Q: The target is thymidine kinase from Bacillota, with the sequence MTGEITLYWGTMYSGKTSALISDLIKAGEEAICFKPMIDNRYSNDCIVSHDGIEFPATPIQKASEIFLLLDNKITTIGIDEASLFENDPTFVPTVLKLRDMGYHVILSGLDRTSEDTIFTAMSYLASMADNCVKLRTKCSDCKTNLATISFYIGSEPKTSAIKVGGVGEYIPLCRSCANKRWGK
The starting minibinder is QKRRRSPRSIRRALARELLKFFRKNEDNYDEKIDYIFDKYRDLFLEHGITAAEFAEFKAQYRIALEIYLA

A: All structures and outcomes here are computed, not measured.

Q: Is p.Arg23His + p.Tyr68Gln an upgrade over the starting design, our reference? The binder's Arg23 meets target Gln61 and forms a salt bridge with Glu65, while its Tyr68 lies against target Lys62, Ser64, Glu65 and Leu68.

A: No, it is a predicted downgrade. The pose shifts, His23 finds no lasting partner, and Gln68 only grazes target Lys62, Ser64 and Thr90. Losing either the charge or the broad ring could be responsible.

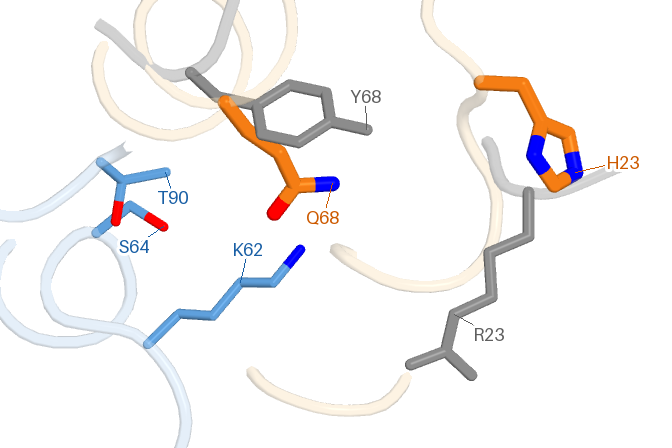
Close-up of p.Arg23His + p.Tyr68Gln near target Lys62, Ser64 and Thr90, with old side chains gray (overlaid on the new pose), new ones orange and target residues blue. Here and below, any dashes link polar atoms that lie close in one sampled model; a bond that most other predictions lack is treated as absent in the text.

Q: Is p.Arg8Asp + p.Arg23Glu bad news for binding? Both sit in helix 1, where Arg8 hydrogen-bonds to the backbone of target Glu29 and pairs with Asp71.

A: Yes, very bad news in the prediction, which yields no reliable pose. Both mutations put negative charge beside acidic target residues, so repulsion is plausible.

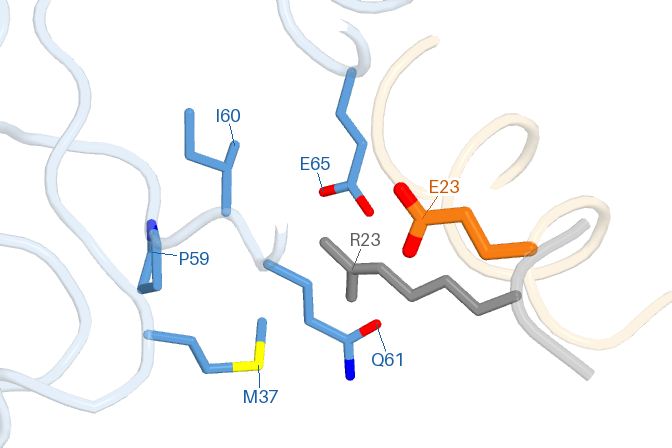
p.Arg23Glu, overlaid on the reference pose, near target Met37, Gln61 and Glu65.

Q: Does p.Tyr61Phe favour or disfavour complex formation? Tyr61, in helix 3, rests on target Leu68.

A: Neither; predicted binding is about the same. Phe61 keeps that contact, suggesting the ring supplies it. The reference stays.

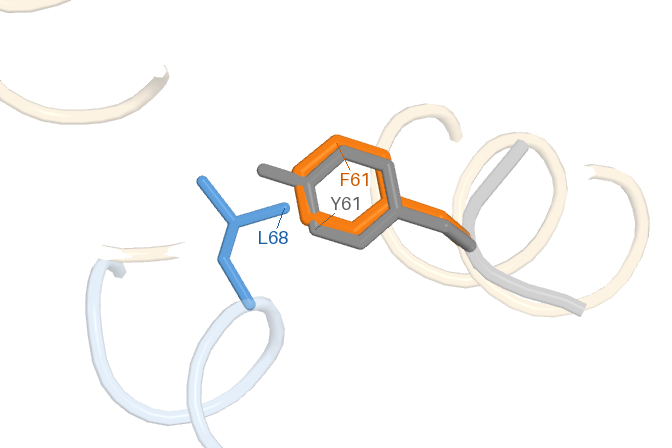
p.Tyr61Phe beside target Leu68.

Q: Does p.Ile67Leu tend to improve or spoil binding? Ile67, also in helix 3, touches target Phe67 and Met101.

A: It improves predicted binding and becomes the reference. Leu67 has the same partners, so contacts alone don't explain the gain. Leucine may fit this hydrophobic patch better, and it generally suits helices.

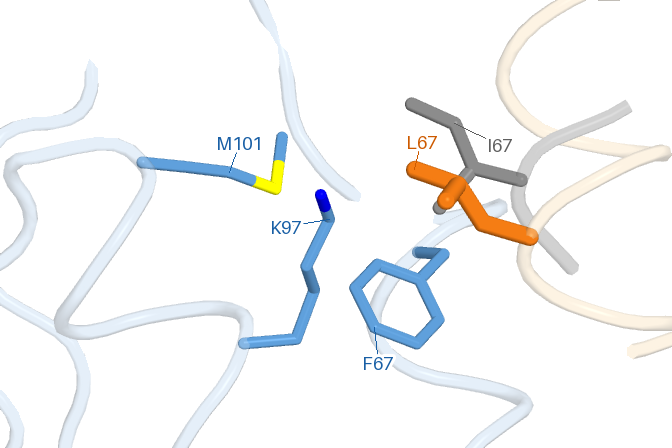
p.Ile67Leu with target Phe67, Lys97 and Met101.

Q: How does p.Leu19Gln affect recognition? Leu19, in helix 1, sits against target Glu65 and Leu69.

A: Predicted recognition suffers greatly. Gln19 still touches Leu69 and hydrogen-bonds to target Glu65 and the Pro59 backbone, but those bonds probably cannot repay the cost of burying a polar amide.

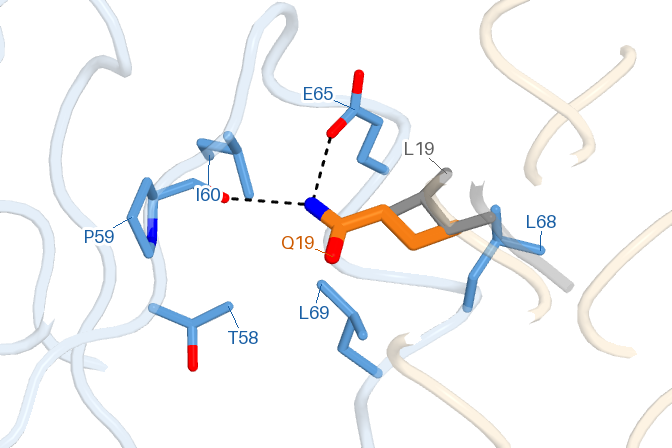
p.Leu19Gln among target Pro59, Glu65, Leu68 and Leu69.

Q: With Leu67 in place, is p.Tyr61Phe, at the ring touching target Leu68, an upgrade?

A: Yes, it is a predicted upgrade, and the new reference. Phe61 keeps its contact, while binder Arg12 gains target Ile32 and binder Leu19 gains target Leu68. The helices may settle differently, though why the same mutation was neutral earlier is unclear.

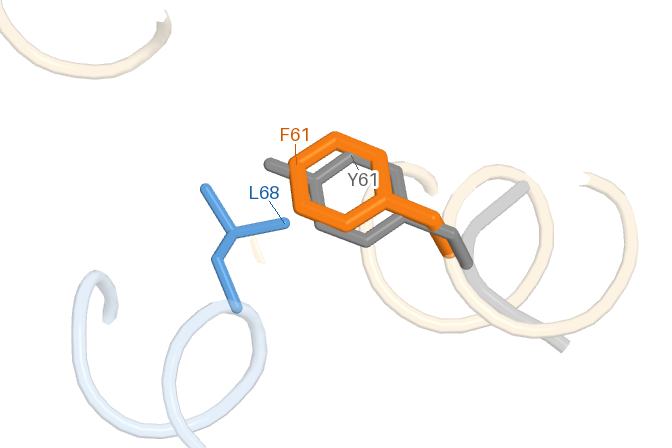
p.Tyr61Phe and target Leu68 in the Leu67 background.

Q: Is p.Arg11Lys + p.Leu19Lys bad news? Arg11 only brushes target Asp71, whereas Leu19 now contacts Glu65, Leu68 and Leu69.

A: Yes, predicted binding is far worse, with no dependable pose. A charge pressed against the target's leucines is the likelier culprit, but neither mutation is tested alone.

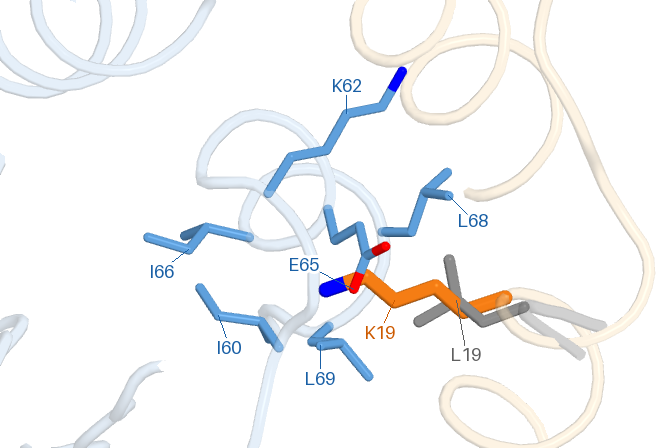
p.Leu19Lys, overlaid on the reference pose, near target Glu65, Leu68 and Leu69.

Q: Is the complex favoured or disfavoured by p.Tyr68Phe? Tyr68 spans target Lys62, Ser64, Glu65 and Leu68 from helix 3.

A: Disfavoured, the prediction says. Phe68 keeps all four partners, but binder Arg12 loses target Ile32, and binder Arg16 loses a salt bridge to target Asp45. The hydroxyl may suit this largely polar patch, although no hydrogen bond shows up for it.

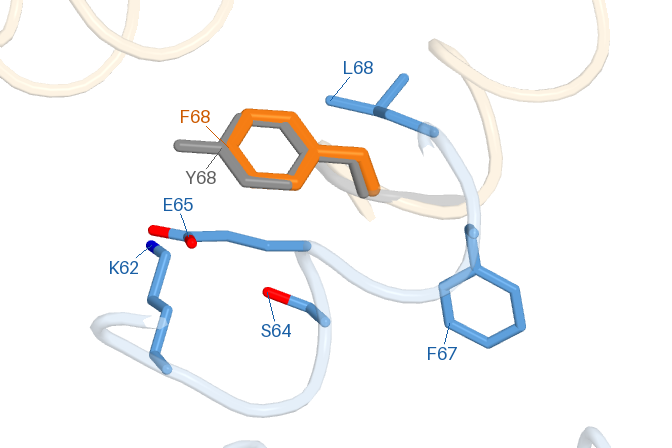
p.Tyr68Phe against target Lys62, Ser64, Glu65 and Leu68.

Q: Does p.Phe22Asn improve or spoil binding? Phe22 reaches from helix 1 to target Leu68.

A: It badly spoils predicted binding. Asn22 makes no stable contact, and binder residues 12, 16 and 19 each lose one. Asparagine is probably too short and polar to cover the leucine.

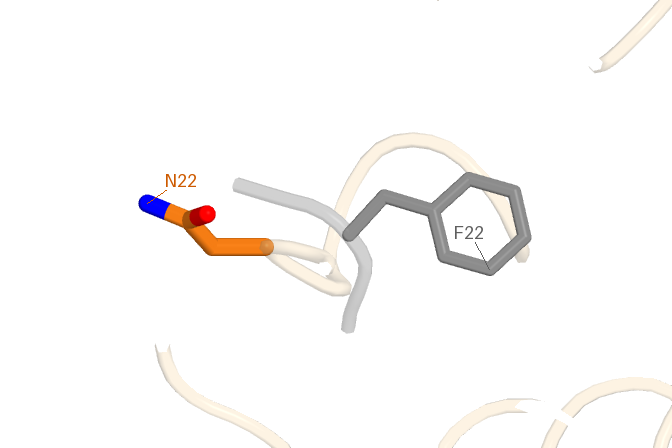
p.Phe22Asn, with the old binder overlaid on the new pose and no target residue close enough to draw.

Q: What does p.Arg8Ile do to recognition? Arg8 has salt bridges to target Glu29 and Asp71, plus its hydrogen bond to the Glu29 backbone.

A: Recognition is predicted to suffer. Ile8 leans on target Asp71 and Lys73, and contacts along helix 1 rearrange. Nonpolar packing seems a poor substitute for charge pairing at these acidic loops.

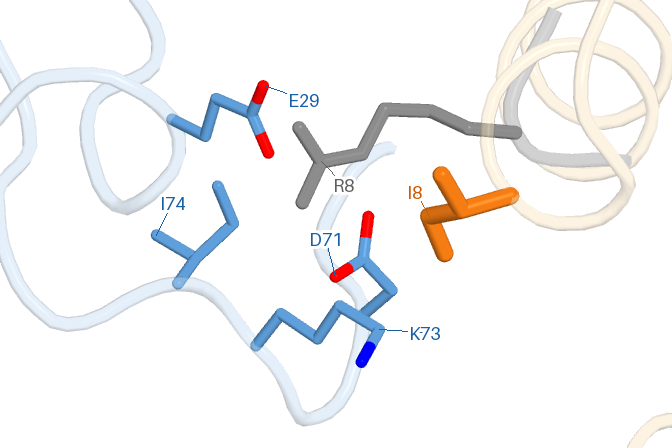
p.Arg8Ile near target Glu29, Asp71, Lys73 and Ile74.

Q: Is p.Arg23Leu an upgrade? Arg23 currently lies along target Met37 and Gln61 and pairs with Glu65.

A: No, it is a steep predicted downgrade, with no trustworthy pose. Leucine offers nonpolar surface but cannot form the salt bridge, which apparently matters more.

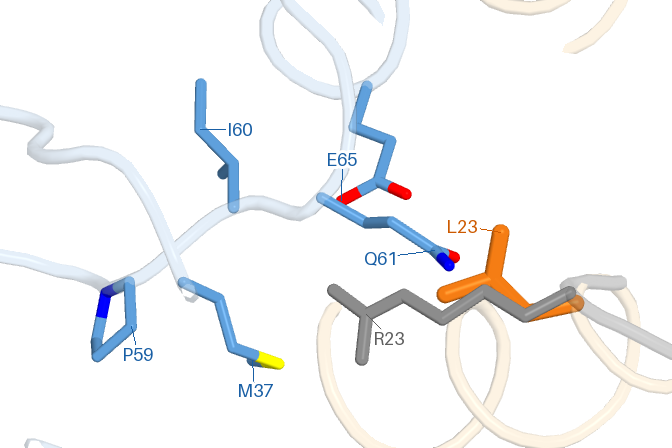
p.Arg23Leu, overlaid on the reference pose, near target Met37, Gln61 and Glu65.

Q: Is p.Arg8Asn + p.Phe61Tyr bad news? Arg8 engages target Glu29 and Asp71, and Phe61 touches target Leu68.

A: Yes, very bad news for predicted binding. Asn8 touches target Asp71 and hydrogen-bonds to Asn72 but forms no salt bridge, while Tyr61 stays on target Leu68. Restoring tyrosine undoes an earlier gain, so both mutations probably contribute.

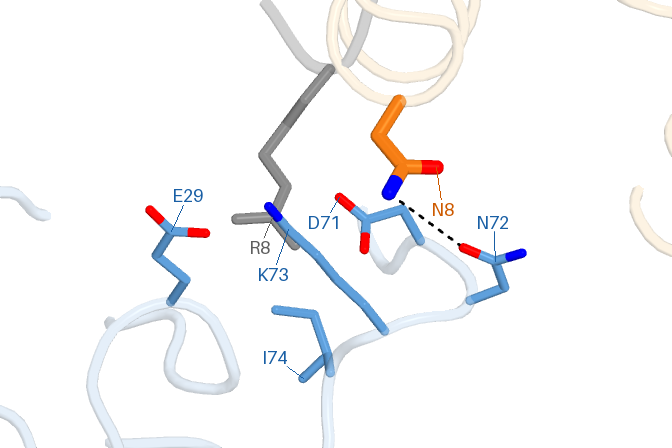
p.Arg8Asn near target Glu29, Asp71 and Asn72.

Q: Does p.Arg11Tyr + p.Phe22Ile favour complex formation? Arg11 skims target Asp71, and Phe22 covers target Leu68.

A: Predicted formation is essentially unaffected, and the reference stays. Tyr11 settles against Asp71 and Ile22 keeps the Leu68 contact. Position 22 may need only a sizeable hydrophobic group, though the two effects could also cancel.

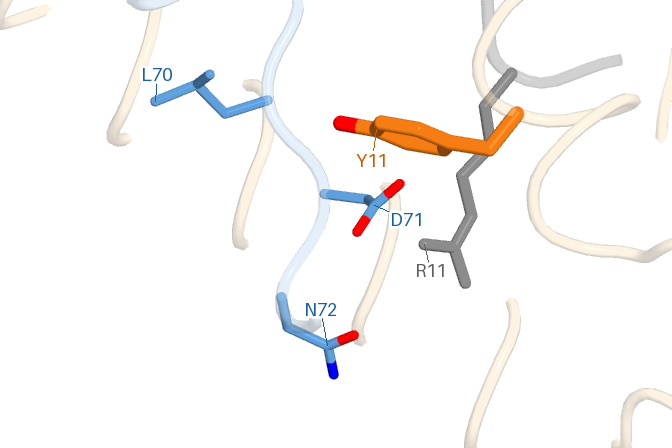
p.Arg11Tyr beside target Leu70, Asp71 and Asn72.

Q: Does p.Ala13Glu + p.Leu19Ile improve or spoil binding? Ala13, in helix 1, has no regular target partner; Leu19 meets target Glu65, Leu68 and Leu69.

A: The pair improves predicted binding and becomes the reference. Glu13 remains without a partner, Ile19 keeps all three, and binder Arg16 gains packing against target Thr58. Isoleucine might fit better, or glutamate might steady the arginine-rich helix; the credit cannot be divided.

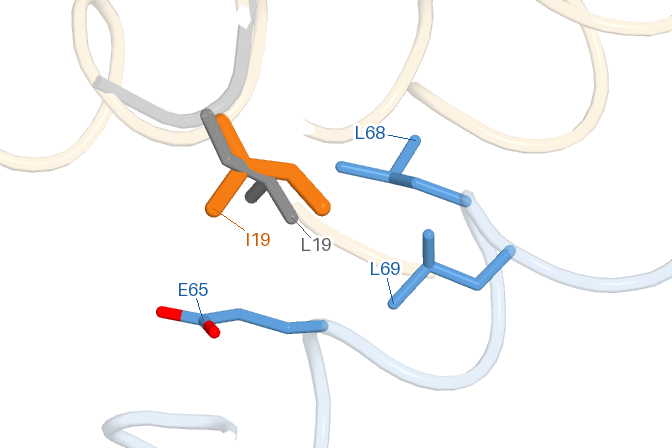
p.Leu19Ile against target Glu65, Leu68 and Leu69.

Q: How does p.Arg23Ser affect recognition? Arg23 still contacts target Met37, Gln61 and Glu65.

A: Predicted recognition drops sharply. Ser23 holds no consistent contact, and binder Arg12 and Arg16 lose their salt bridges to target Asp71 and Asp45. As with histidine, glutamate and leucine, arginine's combination of reach and positive charge is probably what is missing.

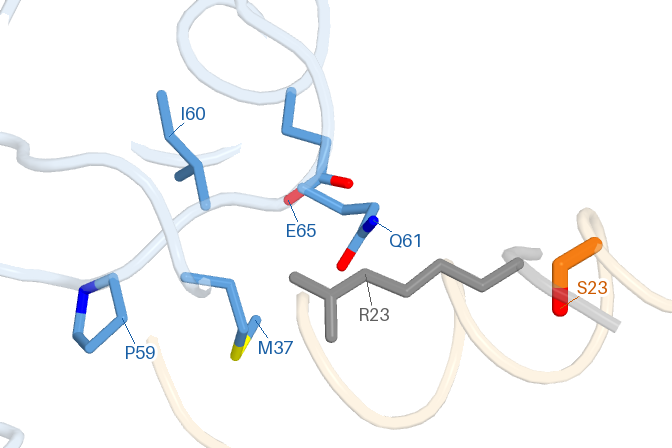
p.Arg23Ser near target Met37, Gln61 and Glu65.

Q: Is p.Asp30Glu + p.Tyr35Glu an upgrade? Both positions lie in helix 2, without persistent target contacts.

A: No, it is a predicted sideways move and is not kept. Neither glutamate engages the target, which likely explains the indifference.

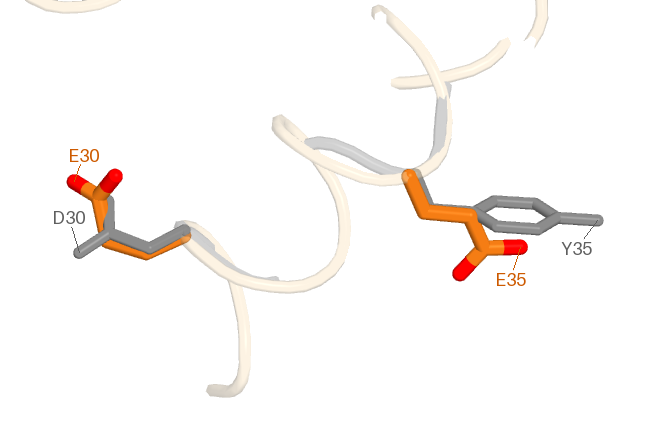
p.Asp30Glu + p.Tyr35Glu, with no target residue close enough to draw.

Q: Which design comes out best?

A: The one carrying p.Ala13Glu + p.Leu19Ile + p.Tyr61Phe + p.Ile67Leu, with a confidently modelled interface and far better predicted binding than the start: QKRRRSPRSIRRELARELIKFFRKNEDNYDEKIDYIFDKYRDLFLEHGITAAEFAEFKAQFRIALELYLA

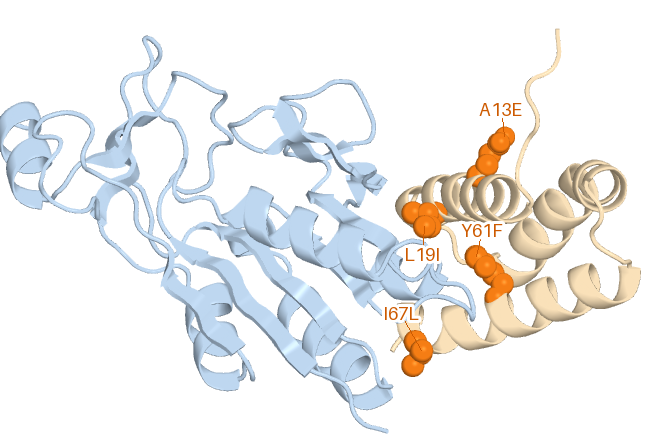
The whole final complex, with the target pale blue, the binder pale orange and side chains that differ from the start as orange spheres.

Q: What does this target want from a binder?

A: The predictions favour hydrophobic cover for target Leu68 and its neighbours, supplied by the binder's Ile19, Phe22, Phe61 and Ala64. They prefer binder Leu67 against target Phe67 and Met101, and tyrosine over phenylalanine at binder position 68.

They also favour arginines along helix 1: Arg8 for target Glu29 and Asp71, and especially Arg23 for target Glu65. Binder Arg12 and Arg16 pair with target Asp71 and Asp45, though neither is mutated here. The changes to avoid are polar or charged side chains at binder positions 19 and 22, and neutral or acidic replacements for Arg8 and Arg23.